The target was the tryptophan decarboxylase 2-like protein of Branchiostoma floridae, possibly a single domain of it: MWLPLKMFGVGVFREALKEKLLLARYFHGKLKETGQFELPLEPELSVVLFRATAPPGVNINNFNQQLLDGLNSDGKIFMTPAVLSDQFYLRVCVLCFKAHIDHIDLCFSLIQDKRLYLWESLRSDA

The starting binder was a 122-residue nanobody: QVQLVESGGGSAQPGGSLRLSCAVSGSISYDAAIGWFRQAPGKQRELVARILRNGALTNYADSVKGRFTISRDNGWNTVYLQSNSLKPEDSAVYYCNVRELNFRLRRRYDYWGQGTQVTVSS

The two are predicted to dock like this:
Amino acid sequence: MWLPLKMFGVGVFREALKEKLLLARYFHGKLKETGQFELPLEPELSVVLFRATAPPGVNINNFNQQLLDGLNSDGKIFMTPAVLSDQFYLRVCVLCFKAHIDHIDLCFSLIQDKRLYLWESLRSDA
Amino acid sequence: QVQLVESGGGSAQPGGSLRLSCAVSGSISYDAAIGWFRQAPGKQRELVARILRNGALTNYADSVKGRFTISRDNGWNTVYLQSNSLKPEDSAVYYCNVRELNFRLRRRYDYWGQGTQVTVSS
């Protein structure tokens, strides 16, 4: 008698995790489509790792550190760093989002805008 | 509005040093990039060094890495280029540059100084 209630609770939890995994794949796909980011891993457990390409002559780890710090300082979204093989990545955990697809789209737009801003500030052409 | 005045140019022997200064007047954005370009006769103007005001991220041309250092005073009223181990190839007119972005309007604004000559004898 109690088992169906526990399984319904587990089922709702499992469906919520599936939604978050789909959102992580969506976000990963949007970043990949731009050609402006390196994505070292396919999404697992609602985590997306990425880093922006940098202008020639600019250290890519430092560029991405500045990108992370700028986005967090603006206070509209929050991301954390990850370092893999001495390479600096930005990490987004979709489980931390309270909104659905429109929060993902906002996050993507803010990342693209900040990346473009830094790119144009630092590119070497006169 | 933004005005840039370079100083500290002149002649040097190979292996010598010069310190270039750029006096910055007017209001510049917190997010501005400030730096140095150079132009030798018959060549295009090329980046030498740049520093972001916000976060102090630097960019150096490969030809000057390890020899040149960009810096600034605390108020960003003056930006410096310490140019060590000078070579004849470093001879050029050096220009101070301020780059500002109006990100909302998708516009880039570059401000330039008049330039200062650096001559390294061969």

The site combined two helical stretches of the target, one carrying Asn62 and Gln66 and the other running from Asp113 to Leu122, with the loop at Gly57 and Val58 and the tail from Arg123 to Ala126. The nanobody's CDR1 and CDR3 lay along the later helix, CDR2 reached across to the earlier one, and framework residues met the tail. Numbering is sequential along each chain, with no antibody scheme applied. All structures and effects on binding described here were computed, not measured.

The first design, R99T in CDR3, came out far behind the starting nanobody in the prediction. Arg99 had rested against the target's Ser121 and hydrogen-bonded to the backbone of Arg123 and Asp125. With threonine, the complex could not be modelled reliably, probably because so short a side chain could not reach the tail. The starting nanobody remained the running best.

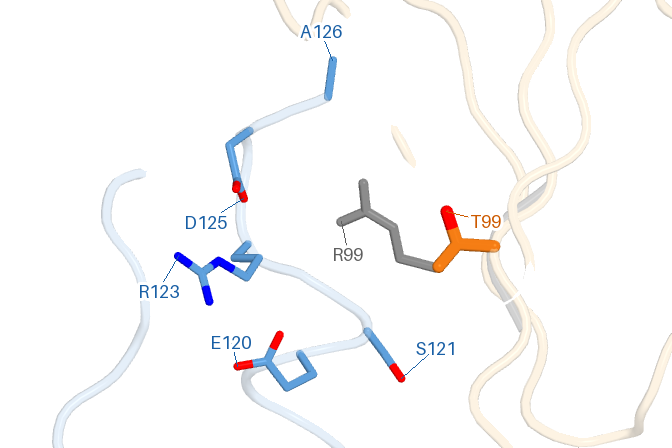
R99T, laid onto the earlier pose near the target's Ser121, Arg123 and Asp125, with the old side chain gray, the new one orange and target residues blue. The close-ups each come from a single predicted structure, whose polar contacts are dashed; the text goes by what most predictions agree on, which may be fewer bonds.

F103Y, also in CDR3, was predicted to weaken binding and was dropped. Phe103 had lain against the target's Asp113 and Tyr117, whereas the tyrosine design had no dependable placement. The added hydroxyl may have been too bulky or too polar for that spot.

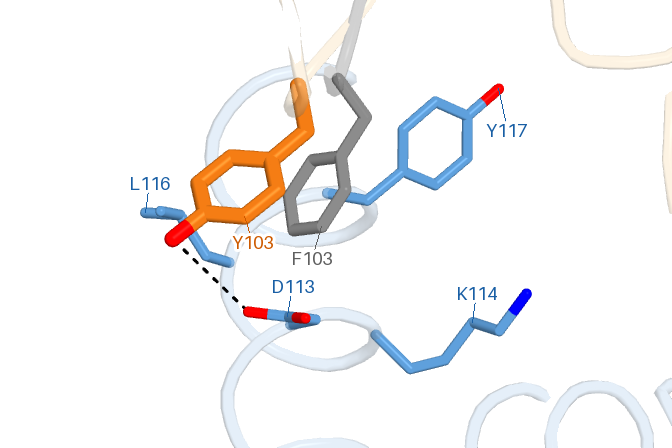
F103Y beside the target's Asp113 and Tyr117.

Pairing N54T in CDR2 with F103G sent computed binding sharply down. Asn54 had used its backbone to hydrogen-bond to the target's Gln66, and Phe103 had covered Asp113 and Tyr117. The new pose was uncertain. Glycine would leave that patch bare and loosen the loop, but the two replacements could not be judged separately.

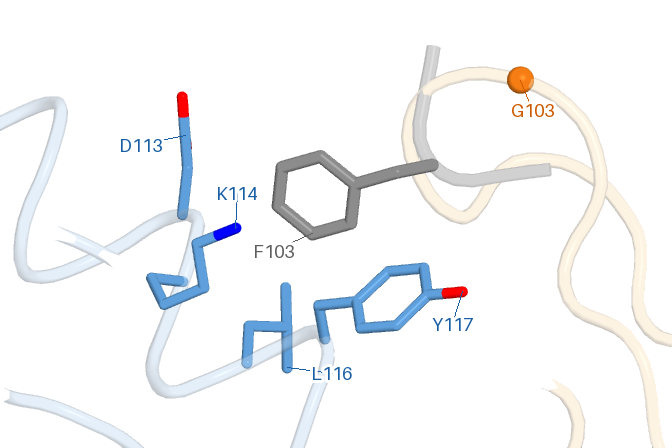
F103G with the target's Asp113 and Tyr117.

L101S, in CDR3, was expected to reduce affinity. Leu101 had nestled among the target's Tyr117, Glu120 and Ser121, and no convincing complex emerged with serine. A small polar side chain presumably offered too little nonpolar surface to this face of the helix.

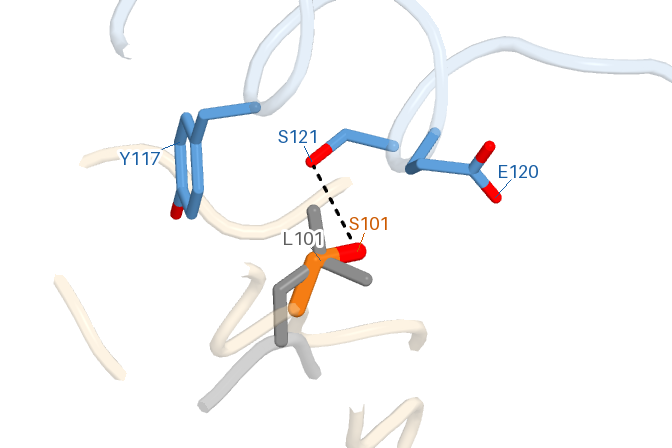
L101S facing the target's Tyr117, Glu120 and Ser121.

Together, N59W in CDR2 and R99P were predicted to destabilize the complex greatly. Asn59 had touched the target's Gly57 and Val58 and hydrogen-bonded to the backbone of Leu122, while Arg99 had held the tail. The model settled on no clear pose. Tryptophan might have crowded the target's loop, and proline could not donate arginine's hydrogen bonds, so either could have been responsible.

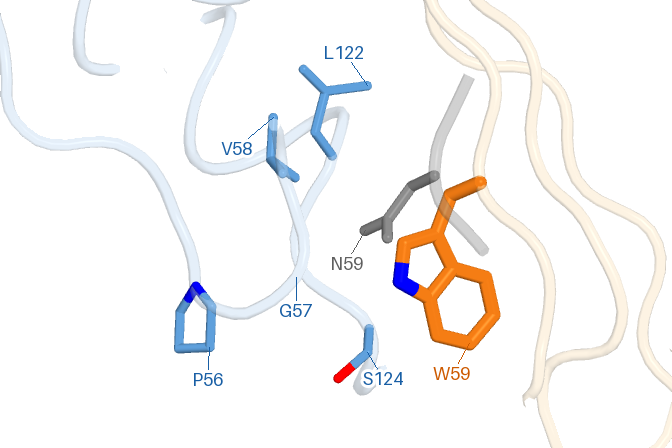
N59W near the target's Gly57, Val58 and Leu122.

With R99K, computed binding went down. Lysine preserved the positive charge, yet the nanobody could no longer be placed with confidence. Taken with the threonine result, this suggested that the backbone of the target's Arg123 and Asp125 favored arginine's long reach and broad, hydrogen-bonding guanidinium group over charge alone.

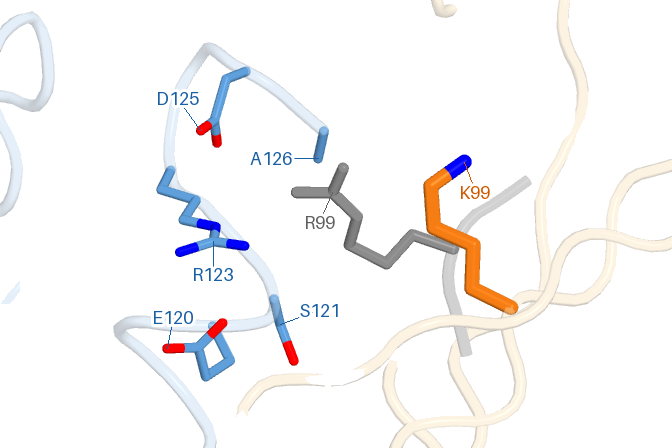
R99K beside the target's Ser121, Arg123 and Asp125.

The design carrying L57F, in CDR2, came out behind in the prediction. Leu57 had bridged the two helices, contacting the target's Asn62, Phe63, Gln66 and Leu122. Phenylalanine kept the position hydrophobic but changed its shape, and the resulting pose was too doubtful to show what went amiss.

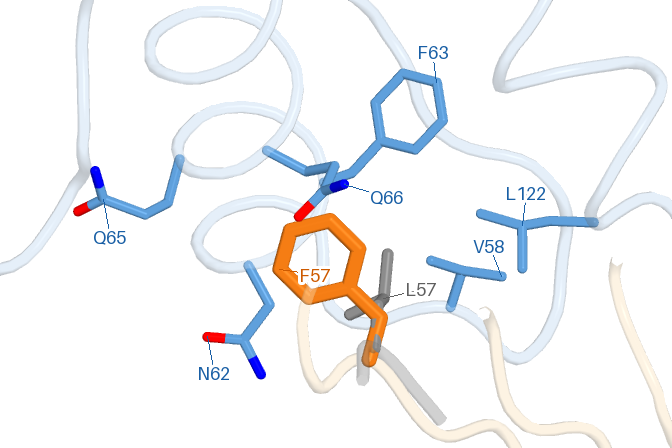
L57F, laid onto the earlier pose, among the target's Asn62, Phe63, Gln66 and Leu122.

L101V was predicted to strengthen binding and became the running best. Valine met the same target residues as leucine had, Tyr117, Glu120 and Ser121, so the contacts alone did not explain the gain. Unlike serine it kept the position nonpolar, and its compact, branched shape may have fitted the helix more comfortably.

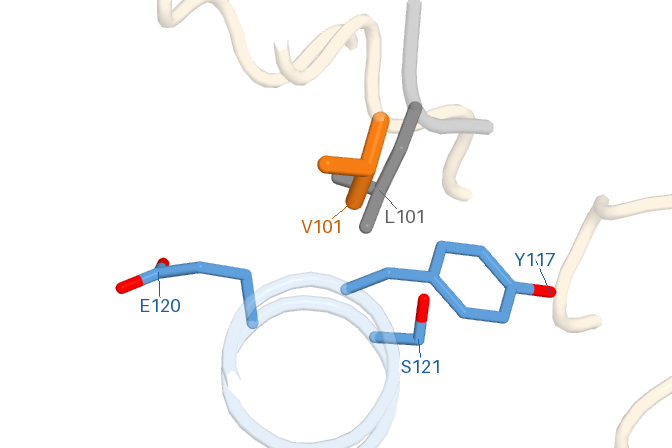
L101V against the target's Tyr117, Glu120 and Ser121.

Built on that design, N54Y with R108W was expected to reduce affinity substantially. Besides the backbone bond from Asn54 to the target's Gln66, the pair put at risk the ties of CDR3's Arg108 to the tail: a salt bridge with Asp125 and a hydrogen bond to the backbone of Ala126. No trustworthy pose resulted, and neither replacement could be singled out.

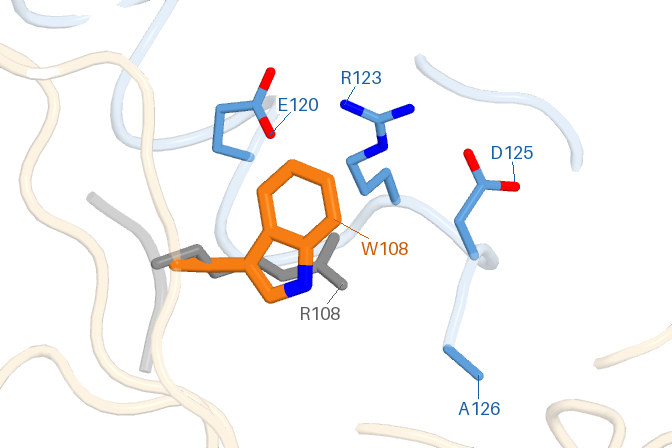
R108W near the target's Arg123, Asp125 and Ala126.

L57Q was predicted to weaken binding markedly. Leucine's contacts with the target's Asn62, Phe63, Gln66 and Leu122 gave way to an unresolved binding mode. Glutamine's flexible, polar side chain was probably a poor cover for the nonpolar surface between the helices.

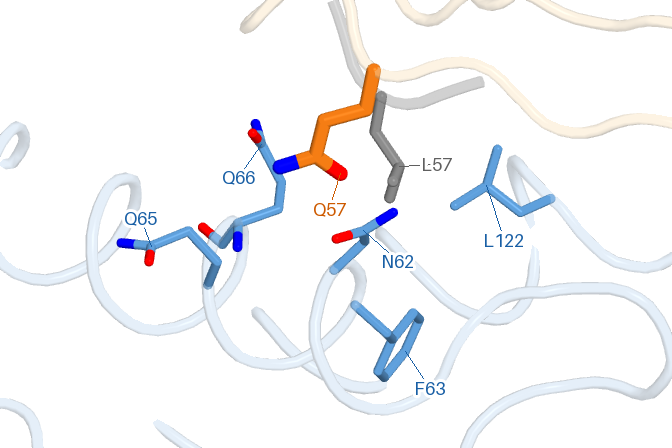
L57Q, laid onto the earlier pose, by the target's Asn62, Phe63, Gln66 and Leu122.

The CDR3 pair R106T and R108F fell far behind the running best in the prediction. Arg106, originally salt-bridged to the target's Asp113, by now only grazed Leu116, while Arg108 still engaged Asp125 and Ala126. The modelled arrangement was unreliable. Losing Arg108 seemed the likelier cause, though the pair could not establish that.

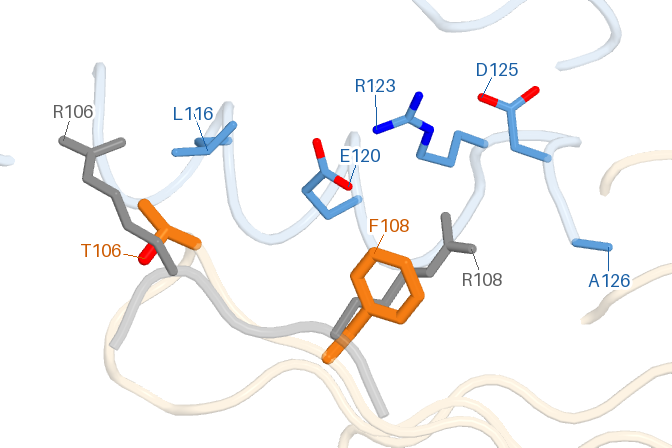
R106T and R108F with the target's Leu116, Asp125 and Ala126.

R108G on its own drove computed binding far down. Glycine could supply neither the salt bridge to the target's Asp125 nor the bond to Ala126, and no firm pose was found. Arg108 had sat near the like-charged Arg123, but its favorable contacts apparently outweighed that repulsion. Glycine's flexibility may also have unsettled CDR3.

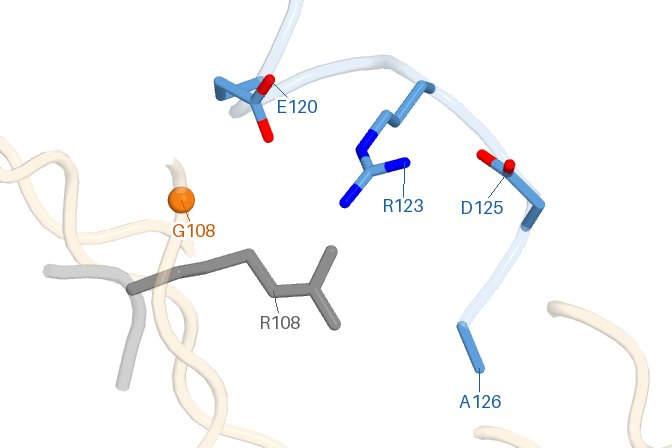
R108G beside the target's Arg123, Asp125 and Ala126.

A33S, in CDR1, was predicted to stabilize the complex and joined Val101 in the running best. Alanine had scarcely reached the target's Ser121, whereas serine sat against it and hydrogen-bonded to its backbone. Elsewhere, the binder's Asn59 gained a bond to the backbone of Pro56 and contact with Gly57, while its Arg50 lost bonds to the backbone of Ser121 and Arg123. The gain may thus have reflected a wider adjustment as well as the new hydroxyl.

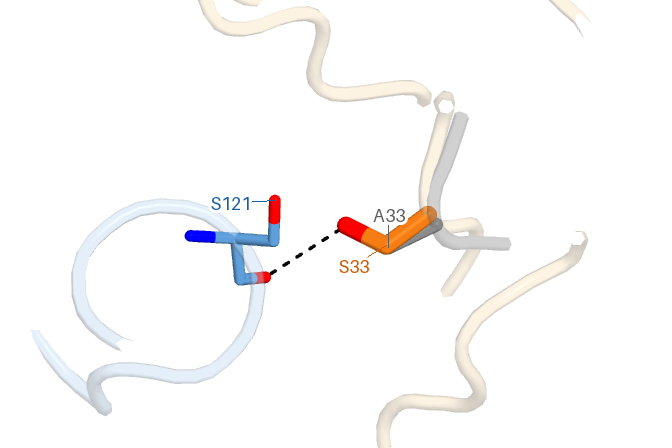
A33S next to the target's Ser121.

L52I, in CDR2, left computed binding essentially unchanged and was not kept. Leucine had leaned on the target's Gln66, and isoleucine touched both Gln66 and Leu122. The position seemed to accept either shape, with the added contact bringing no evident benefit.

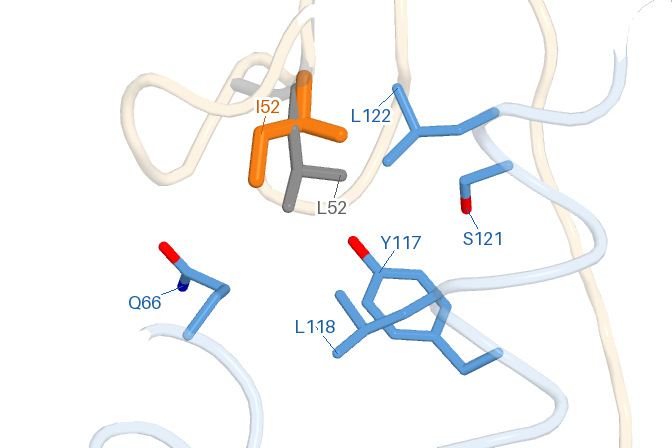
L52I near the target's Gln66 and Leu122.

N54V came out level with the running best in the prediction and was also set aside. The hydrogen bond to the target's Gln66 survived, as it came from the binder's backbone, and the binder's Leu52 picked up contact with Leu122. The asparagine side chain therefore seemed to contribute little in this pose.

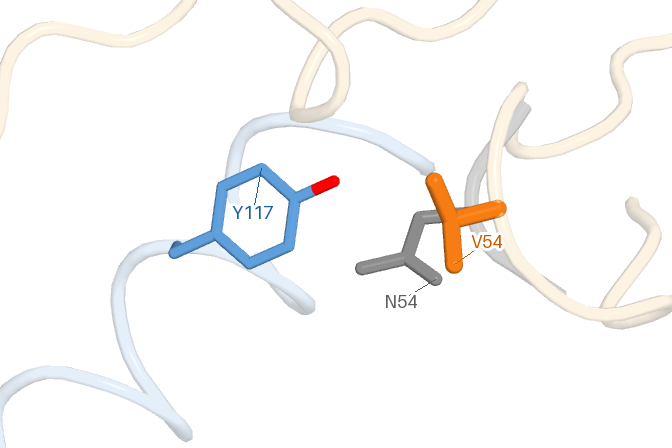
N54V with the target's Tyr117.

N59S was expected to reduce affinity. Asparagine had hydrogen-bonded to the backbone of the target's Pro56 and Leu122 and lain against Gly57 and Val58. Serine only brushed these residues, probably being too short to span the gap. The binder's Leu52 gained contact with Leu122, but its Ser33 sat less closely against Ser121 and its Asn54 lost the bond to Gln66.

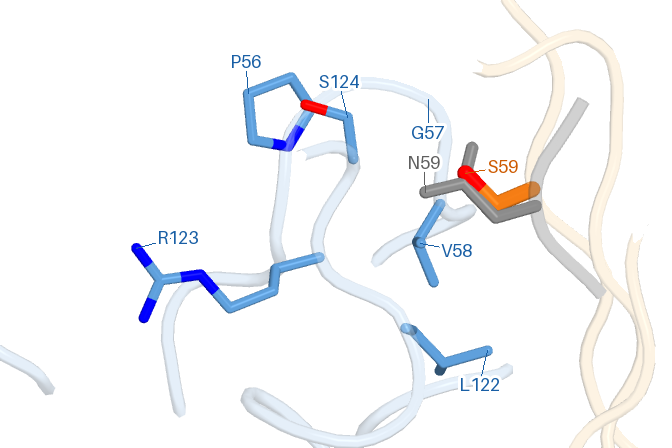
N59S among the target's Pro56, Gly57, Val58 and Leu122.

F103V was expected to enhance affinity and was carried forward with Ser33 and Val101. Valine retained phenylalanine's contacts with the target's Asp113 and Tyr117, although the binder's Asn54 lost its backbone bond to Gln66. The contacts gave no clear reason for the gain. Given the tyrosine and glycine designs, a modest nonpolar side chain may have suited this patch best.

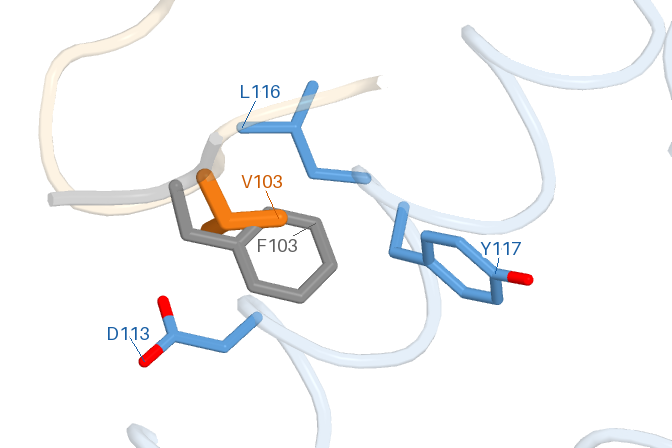
F103V against the target's Asp113 and Tyr117.

With G55S and L57Y together in CDR2, computed binding went up, and both were kept. Glycine had hardly met the target's Gln66, but serine hydrogen-bonded to it. Tyrosine held leucine's contacts with Asn62, Gln66 and Leu122 while giving up Val58 and Phe63. The binder's Asn54 gained a hydrogen bond to Tyr117, its Arg45 reached Ala126 and its Arg106 settled against Leu116. Meanwhile, its Ser33 lost the bond to Ser121, and its Asn59 let go of Pro56 and Gly57. Neither replacement could be credited alone, and the earlier phenylalanine result argued against a simple preference for a ring at binder position 57.

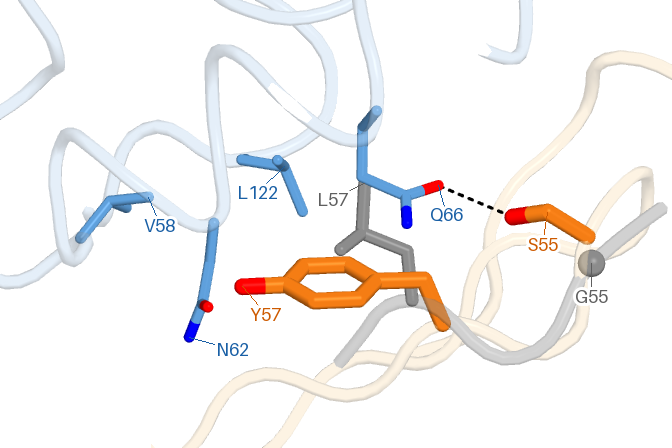
G55S and L57Y, with the old binder laid onto the new pose, near the target's Asn62, Gln66 and Leu122.

The overall best design carried A33S, G55S, L57Y, L101V and F103V. It had a confidently modelled interface and came out far ahead of the starting nanobody in the prediction: QVQLVESGGGSAQPGGSLRLSCAVSGSISYDASIGWFRQAPGKQRELVARILRNSAYTNYADSVKGRFTISRDNGWNTVYLQSNSLKPEDSAVYYCNVREVNVRLRRRYDYWGQGTQVTVSS

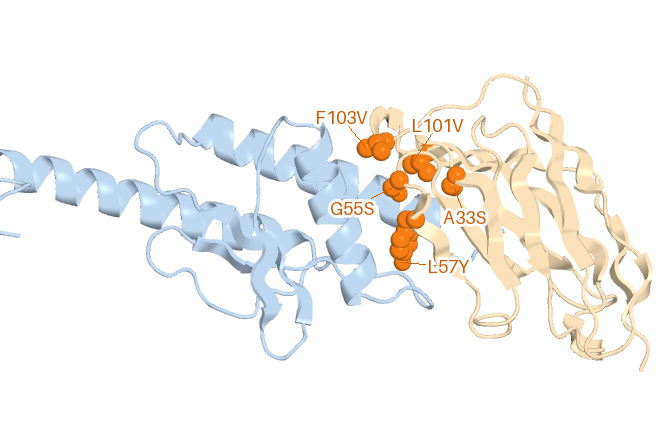
The whole final complex, with the target pale blue, the binder pale orange and side chains that differ from the start shown as orange spheres.

The predictions favored a binder that held the target's tail with arginines and covered the adjoining helix with compact nonpolar side chains. Arg99 bonded to the backbone of the helix end and tail, and even lysine was a poorer substitute. Arg108 bonded to the target's Ala126 and finished with a salt bridge to Glu120 in place of Asp125. Valines at binder positions 101 and 103 suited the surface around Tyr117. The framework's Phe37, Arg45, Leu47 and Trp112 also lined the tail, though none was varied.

Between the helices, the predictions favored leucine at binder position 57, or tyrosine accompanied by Ser55 bonding to the target's Gln66. Serine was preferred to alanine at binder position 33, and asparagine to serine at 59, although their hydrogen bonds did not persist in the final model. Positions 52 and 54 tolerated isoleucine and valine, respectively. The changes to avoid, by these predictions, were replacing Arg99 or Arg108, putting serine at 101 or tyrosine at 103, and placing glutamine or phenylalanine alone at 57.